# Mutating a nanobody against HypA

The target is hydrogenase maturation factor HypA from Methylococcaceae: MHELSLCQGILDTLETESRKQNFHRVRSVQLEIGALSGVDEEALRFGWEAVSPATLAAGSVLDIVRIPGSAWCFDCQDTVQVEQYYDPCPRCQGHKLQVNGGEQLKIKQLEVE

The starting nanobody is: QVQLVESGGGLVQPGGSLRLSCVDSRSGFSIYHANWYRQAPGKERELVAALSSGGRTNYADSVKGRFTISRDNAKNTVYLQMRDLKPEDTAVYYCNLELRGNYFPDPWGQGTQVTVSS

Predicted structure:
């Protein structure tokens, strides 16, 4: 259900972009899925198969790259990798962290006609 | 590409104040996270202030109590109020906004120079 809504959101974005850049078909979509996003890759692929027929993305290839979660550690003054929200800093075990990456799904690349 | 526009930098004396602004020209997106980074010559970029979607703020120890991050949702603008400025605050300040509903990468701006010298 959540992933189905994401697929529809991606399609809506592609439709808008197609009008701006005057393309009519999407051959492939490369997505970055953040580890902290809560997005299930298999569910997303299933949703894409369900929503993409009869659209500009019909038959398109969905290429998925997973991106780790990242956070700024104020104590270390550096970016560290995190696997979950609320994990302590893996370097200092402190909790003064600000998540700054891996929270969302993003379109990295499109192949269009 | 759409760029963020930072403004409000300048030359100030120690103890002075400045308010930096960050405006994103893209309509239809809401701010999920807002961050202010700074980079002094010869140093790595550091996060100095962050504002999360729930309103929680975080500050580097070096600026806590002197800097305040805030936003005006009606103007889609983020601010960094800097008070009691010190020479070590001299840097280029960059705004970084993470936008909800934007599936394309978020851009960085050119930054705004803050120089604190007597």
């Amino acid at each position: 259900m959540h992933e189905l809504s994401l697929c529809q959101g991606i399609l809506d974005t592609l439709e808008t972009e197609s009008r701006k850049q005057n393309f009519h078909r999407v051959r492939s979509v490369q997505l970055e899925i953040g580890a902290l996003s809560g997005v299930d890759e298999e569910a997303l692929r299933f949703g894409w198969e369900a929503v993409s027929p009869a659209t500009l993305a019909a038959g398109s290839v969905l290429d998925i790259v997973r991106i780790p979660g990242s956070a700024w550690c104020f104590d270390c003054q550096d970016t560290v990798q995190v696997e979950q929200y609320y994990d302590p800093c893996p370097r200092c075990q402190g909790h003064k962290l600000q998540v700054n990456g891996g929270e969302q799904l993003k379109i990295k690349q499109l192949e269009v006609e | 590409q759409v760029q963020l526009v930072e403004s409000g930098g300048g030359l100030v004396q120690p103890g002075g104040s400045l308010r930096l602004s960050c405006v994103d020209s893209r309509s239809g997106f809401s701010i999920y996270h807002a961050n202010w980074y700074r980079q002094a010559p010869g140093k790595e970029r550091e996060l100095v202030a962050a504002l999360s979607s729930g309103g929680r703020t975080n500050y580097a120890d070096s600026v806590k109590g002197r800097f305040t991050i805030s936003r005006d949702n009606a103007k889609n603008t983020v601010y960094l109020q800097m008070r009691d400025l010190k020479p070590e605050d001299t840097a280029v300040y960059y705004c970084n906004l993470e936008l909800r509903g934007n599936y394309f990468p978020d851009p960085w701006g050119q930054g705004t120079q803050v120089t604190v010298s007597s």

All structures and binding effects here come from computation rather than measurement. Numbering runs sequentially along each chain, without an antibody scheme.

The site has two main patches. The nanobody's CDR3 lies between a target helix (Gly9, Thr13, Glu17) and strand (Leu105 to Ile107), while its framework and CDR2 cover target Trp72, Phe74 and Gln98. A target loop carrying Glu103 and Gln104 links the patches.

## Tyr103 to Asp

With this CDR3 mutation, interaction with the target is predicted to be strongly disfavoured. The parent's tyrosine rests against target Gly9, Leu105 and Ile107, and pairs backbones with Ile107. Aspartate gives no reliable bound structure, probably because a short, charged side chain suits that nonpolar surface poorly.

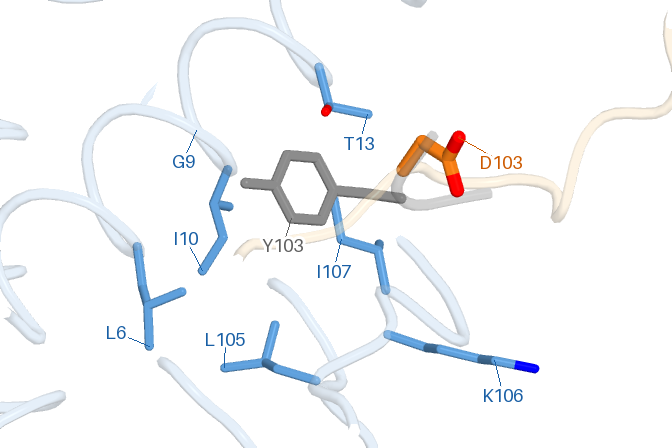
Tyr103 to Asp near target Gly9, Leu105 and Ile107, with the old side chain gray, the new one orange and target residues blue. Only one of the repeated predictions is pictured each time, with dashes for its possible hydrogen bonds; the text follows the consensus of the predictions, so the two can differ.

## Asn35 to Arg, Glu98 to Arg and Tyr103 to Asp

Predicted binding deteriorates sharply. In the parent, Asn35 grazes target Gln98, and Glu98 hydrogen-bonds to target Gln104 while sitting near the like charge of target Glu103. Arginine could relieve that repulsion, but the pair does not rescue Asp103, and no dependable complex emerges.

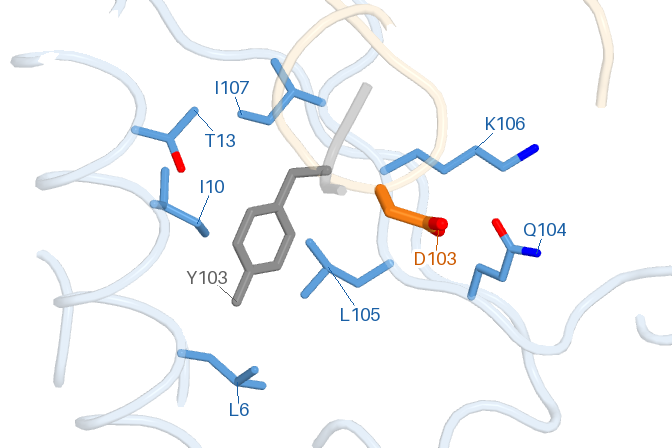
Tyr103 to Asp among target Ile10, Leu105 and Ile107.

## Leu99 to Phe

On this prediction, the mutation would make binding much weaker. CDR3 Leu99 only brushes target Gln104, so its contacts don't explain why the model can no longer place the nanobody. The larger ring may disturb the loop's shape.

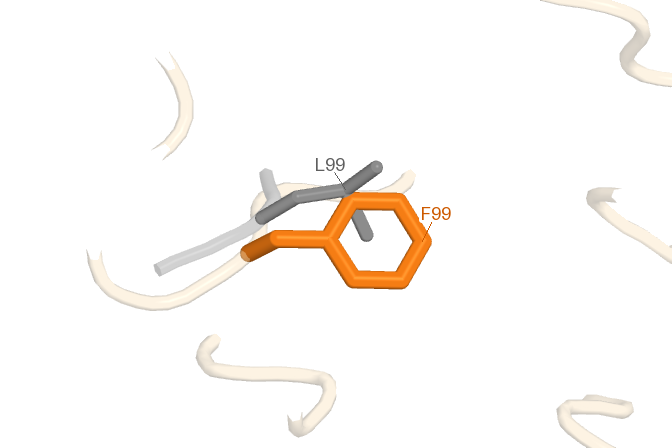
Leu99 to Phe overlaid on the parent's pose, with no target residue close enough to draw.

## Ser52 to Tyr and Tyr103 to Trp

As modelled, this pair appears to impair binding severely. CDR2 Ser52 scarcely reaches target Gln98, whereas binder Tyr103 already fits between helix and strand. Both mutations add bulk, and either could be why the binding mode becomes uncertain.

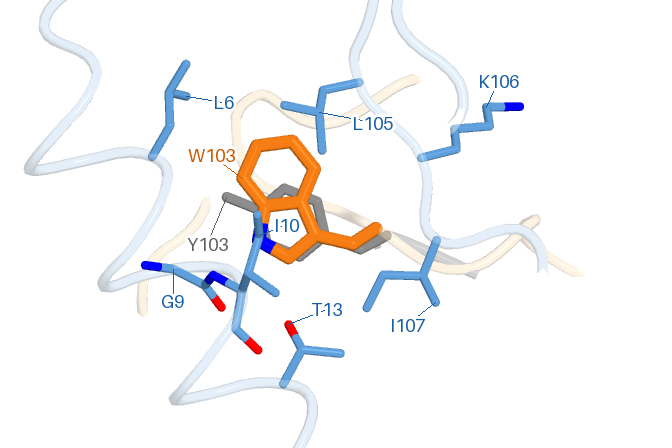
Tyr103 to Trp beside target Gly9, Leu105 and Ile107.

## His33 to Leu

This sequence is predicted to bind more tightly and becomes the parent. CDR1 His33 hydrogen-bonds to target Glu103; leucine only skims that residue and target Gln98 to Asn100. Binder Tyr32 takes over the hydrogen bond, so the gain may reflect how CDR1 settles more than leucine's own contacts.

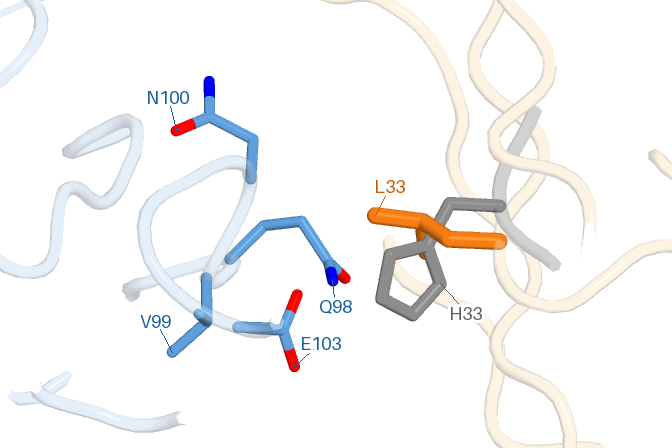
His33 to Leu near target Gln98, Val99, Asn100 and Glu103.

## Ser52 to Arg and Phe104 to Leu

These mutations seem to enhance predicted affinity, and both are kept. Where serine has no lasting contact, Arg52 forms a salt bridge with target Glu103 and a hydrogen bond to the backbone of target Val99. In CDR3, Leu104 loses phenylalanine's contact with target Ile107 but keeps those with Thr13, Glu17 and Lys106. Arginine looks the likelier contributor, though this design doesn't separate them.

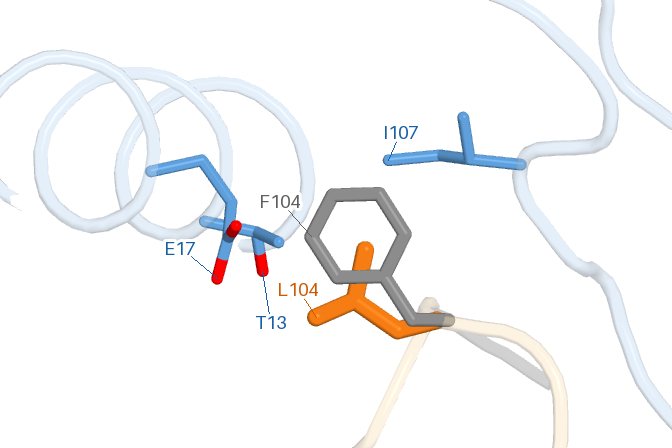
Phe104 to Leu beside target Thr13, Glu17 and Ile107.

## Tyr32 to Ala, Leu99 to Ile and Asn102 to Ile

Under this variant, binding is expected to be heavily disfavoured. Alanine removes the ring and hydroxyl that engage target Glu103. Binder Leu99 has only marginal contacts, and Asn102 makes a backbone hydrogen bond to target Lys106. Two β-branched residues might distort CDR3, but without a credible complex the cause stays open.

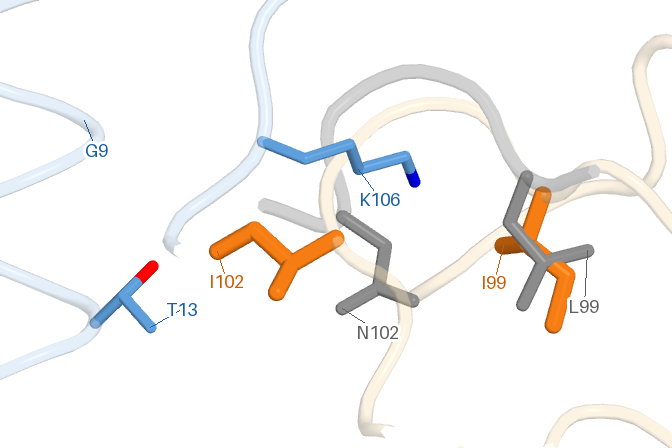
Asn102 to Ile and Leu99 to Ile on the parent's pose, with target Gly9, Thr13 and Lys106.

## Ser30 to Asp, Leu33 to Asn and Tyr103 to Phe

Computed binding remains comparable, so the parent stays. Binder position 30 makes no steady contact either way, Asn33 gives up leucine's packing against target Asn100, and Phe103 keeps tyrosine's contacts. Hydrogen bonds from binder Arg52 to target Val99 and from binder Glu98 to target Gln104 also go. Gains and losses may cancel.

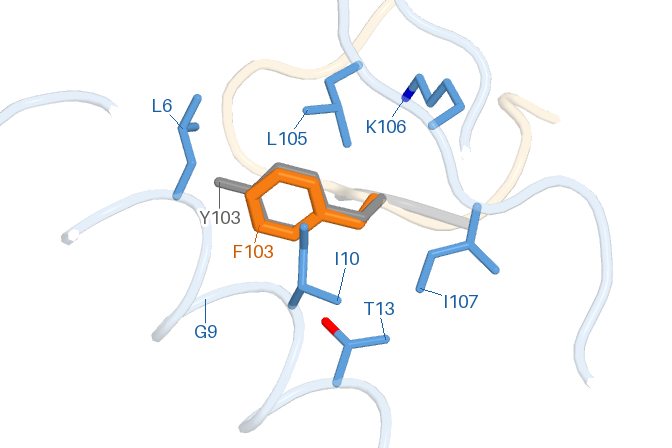
Tyr103 to Phe among target Leu6, Ile10, Leu105 and Ile107.

## Tyr103 to Trp and Pro105 to Ile

The prediction is that these would make binding far weaker. The parent's Tyr103 nestles among target Leu6, Gly9, Ile10, Leu105 and Ile107, while its Pro105 just reaches Ile107. This second tryptophan design also lacks a convincing placement. That suggests limited room, although losing proline's rigidity could matter too.

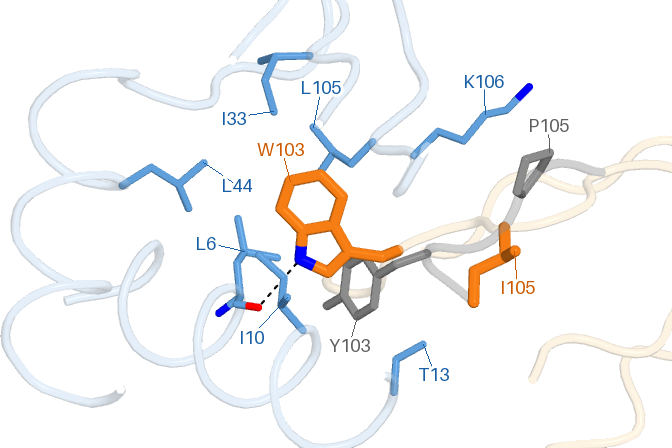
Tyr103 to Trp and Pro105 to Ile with target Leu6, Ile10, Thr13 and Leu105.

## Leu33 to Ser

In the model, this appears to leave binding about the same, and leucine stays. Serine loses the packing against target Asn100, and binder Tyr32 stops leaning on target Glu103. Leucine's own contact therefore seems to be worth little.

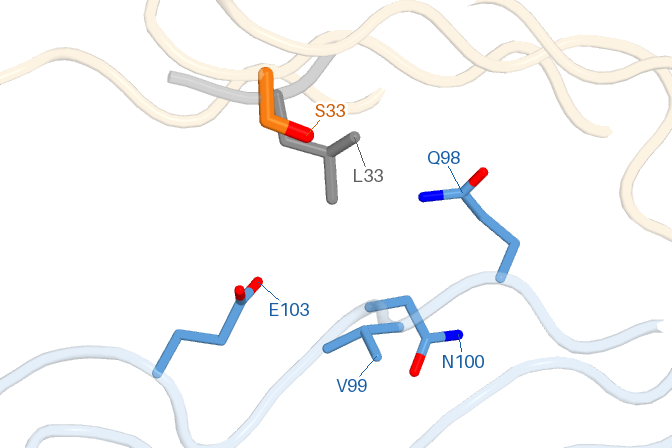
Leu33 to Ser near target Asn100 and Glu103.

## Arg52 to Leu

The sequence containing Leu52 is predicted to bind more loosely. It merely grazes target Gln98, forfeiting the salt bridge to Glu103 and the hydrogen bond to Val99. This single mutation supports a real contribution from arginine's reach and charge.

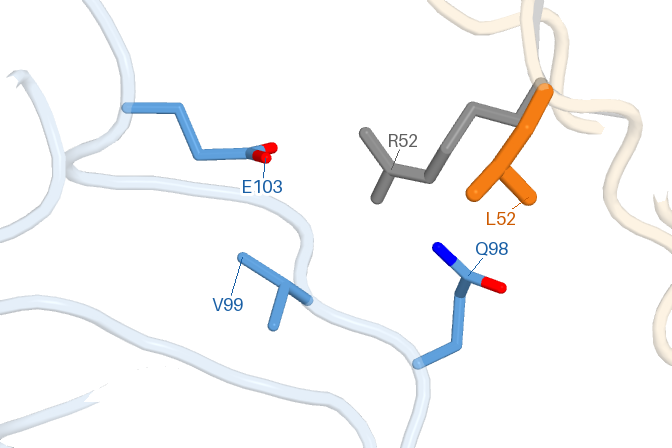
Arg52 to Leu beside target Gln98, Val99 and Glu103.

## Leu104 to Val

Valine seems to diminish computed affinity greatly. The parent's leucine lies against target Thr13 and Glu17 and makes a backbone hydrogen bond to Lys106. With valine, no trustworthy complex forms. The shorter, β-branched side chain may miss the helix or strain the loop.

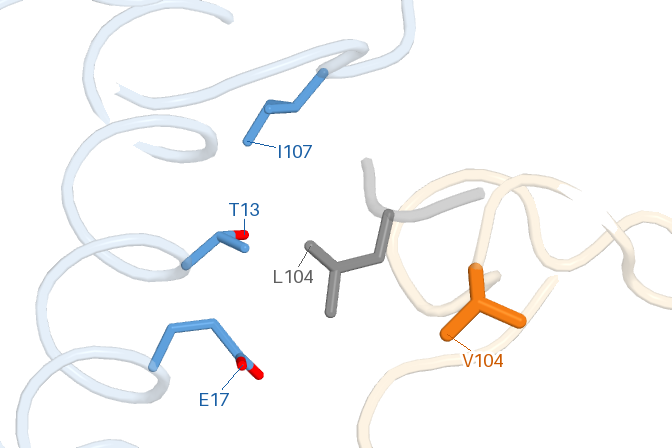
Leu104 to Val on the parent's pose, with target Thr13, Glu17 and Ile107.

## Tyr103 to Phe

With this mutation alone, binding is predicted to be favoured, and it carries forward. Phenylalanine keeps the same packing and the backbone pairing with target Ile107, so the contacts don't explain the gain. Plausibly it avoids the cost of burying a hydroxyl in a nonpolar pocket, a benefit the earlier Asp30 and Asn33 combination may have masked.

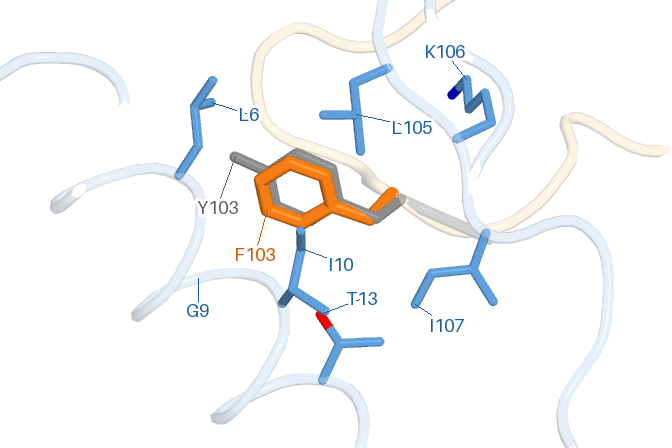
Tyr103 to Phe with target Leu6, Gly9, Ile10, Leu105 and Ile107.

## Gly54 to Asp, Tyr59 to Met and Glu98 to Asn

Modelled binding improves, and all three join the parent. In CDR2, position 54 still has no stable contact and position 59 still brushes target Phe74. Asn98 gives up the hydrogen bond to target Gln104 but removes a negative charge near target Glu103. Binder Tyr32 trades its hydrogen bond to that glutamate for packing against target Gln104. Reduced repulsion is a reasonable explanation, though no mutation is isolated.

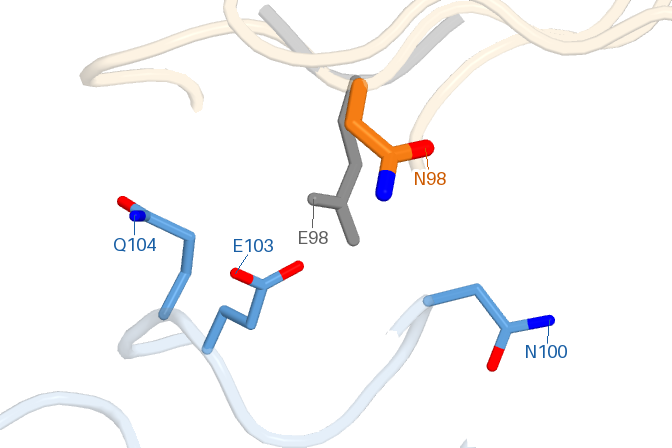
Glu98 to Asn near target Asn100, Glu103 and Gln104.

## Tyr32 to Glu and Leu33 to Tyr

By this calculation, the pair would make binding much weaker. Glu32 loses the ring's packing against target Glu103 and Gln104, and Tyr33 makes only glancing contacts. Binder Arg52 loses its bond to target Val99, although binder Asn98 gains one to target Gln104. Putting an acid back near target Glu103 may add to the cost.

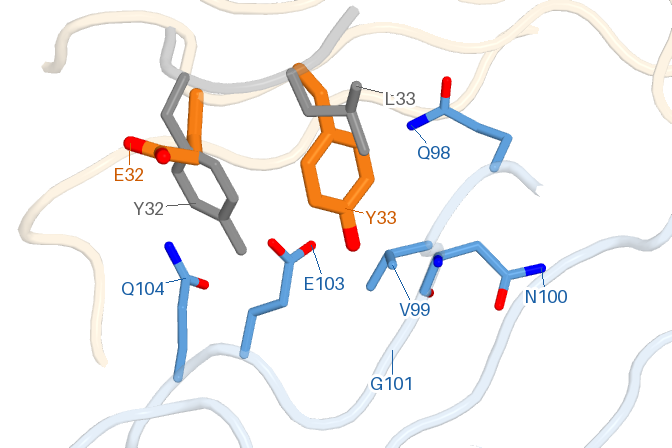
Leu33 to Tyr and Tyr32 to Glu near target Asn100, Glu103 and Gln104.

## Leu33 to Phe and Leu104 to Val

Modelled together, these appear to impair binding badly. The parent's leucines contact target Asn100 and the helix respectively, and the variant finds no clear binding mode. Val104 is already damaging alone, so this says little about Phe33.

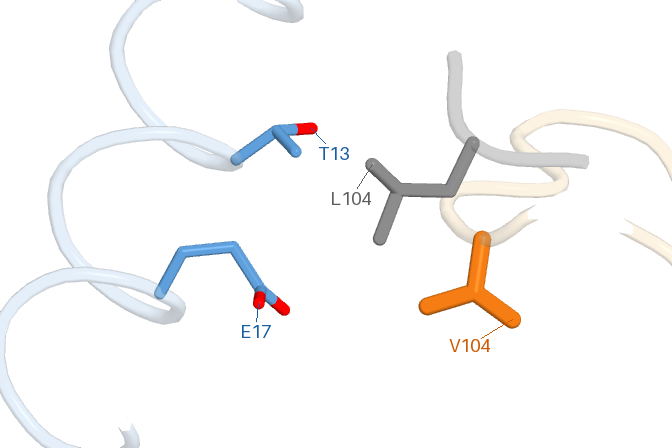
Leu104 to Val overlaid on the parent's pose beside target Thr13 and Glu17.

## Asn98 to Ile and Phe103 to Ile

This sequence is expected to bind far more loosely. Binder Ile103 keeps the backbone pairing and picks up target Thr13, but loses Leu6 and Gly9. Binder position 98 swaps a faint contact with target Asn100 for one with Gln104, and binder Tyr32 again hydrogen-bonds to target Glu103. Isoleucine probably fills the pocket less well than a flat ring, though a nonpolar Ile98 beside the polar loop could also hurt.

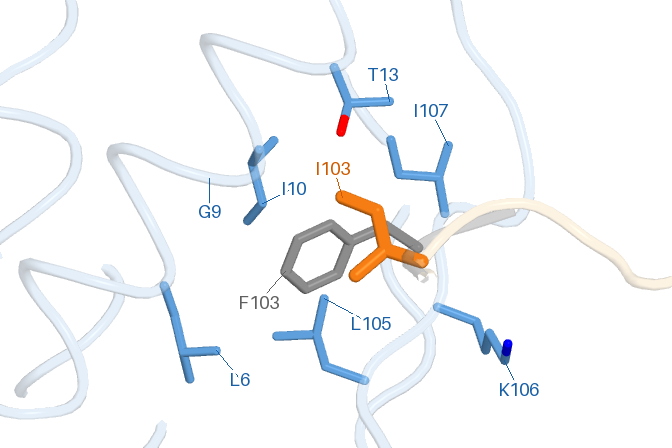
Phe103 to Ile among target Leu6, Gly9, Ile10, Thr13 and Ile107.

## Ala50 to Gly

This CDR2 mutation seems to diminish predicted affinity. Glycine removes the methyl group resting on target Gln98. Binder Asn35 gains hydrogen bonds to target Gln98 and Val99, and binder Tyr32 to target Tyr85, but binder Glu46 and Arg52 lose theirs to target Gln77 and Val99. The methyl may help seat this whole face.

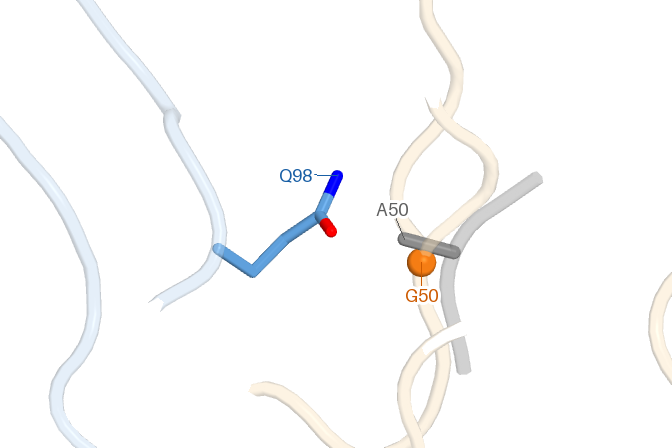
Ala50 to Gly beside target Gln98.

## What HypA wants from a binder

The best design carries Leu33, Arg52, Asp54, Met59, Asn98, Phe103 and Leu104. It is predicted to bind far better than the start, with a confidently modelled interface.

Its sequence is: QVQLVESGGGLVQPGGSLRLSCVDSRSGFSIYLANWYRQAPGKERELVAALRSDGRTNMADSVKGRFTISRDNAKNTVYLQMRDLKPEDTAVYYCNLNLRGNFLPDPWGQGTQVTVSS

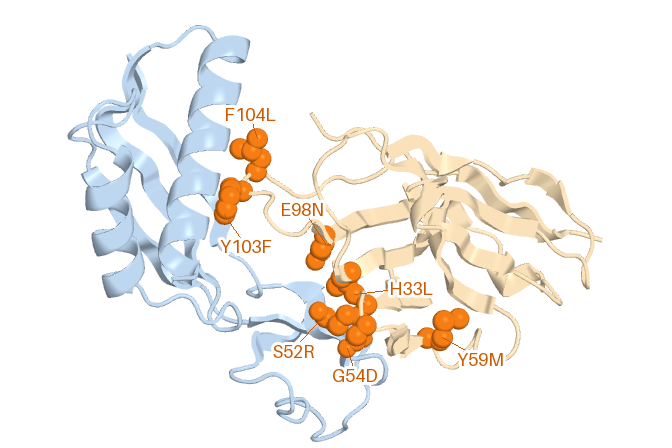
The final complex, with the target pale blue, the binder pale orange and mutated side chains as orange spheres.

The predictions favour a CDR3 that pairs with the target strand, sets phenylalanine at position 103 in the nonpolar pocket, and lays Leu104 against the helix. Around target Glu103, they favour binder Arg52 and, less certainly, Tyr32 and a neutral, polar residue at 98. Binder position 33 accepts leucine or serine. Binder Leu47, Ala50 and Asn58 cover the second patch, while binder Asp61 and Asp106 keep salt bridges to target Lys96 and Lys106.

In the binder, the predictions argue against Asp103, Val104, Phe99, Leu52 and Gly50. Tryptophan or isoleucine at 103 and an acid at 32 also look risky, though these appear only alongside other mutations.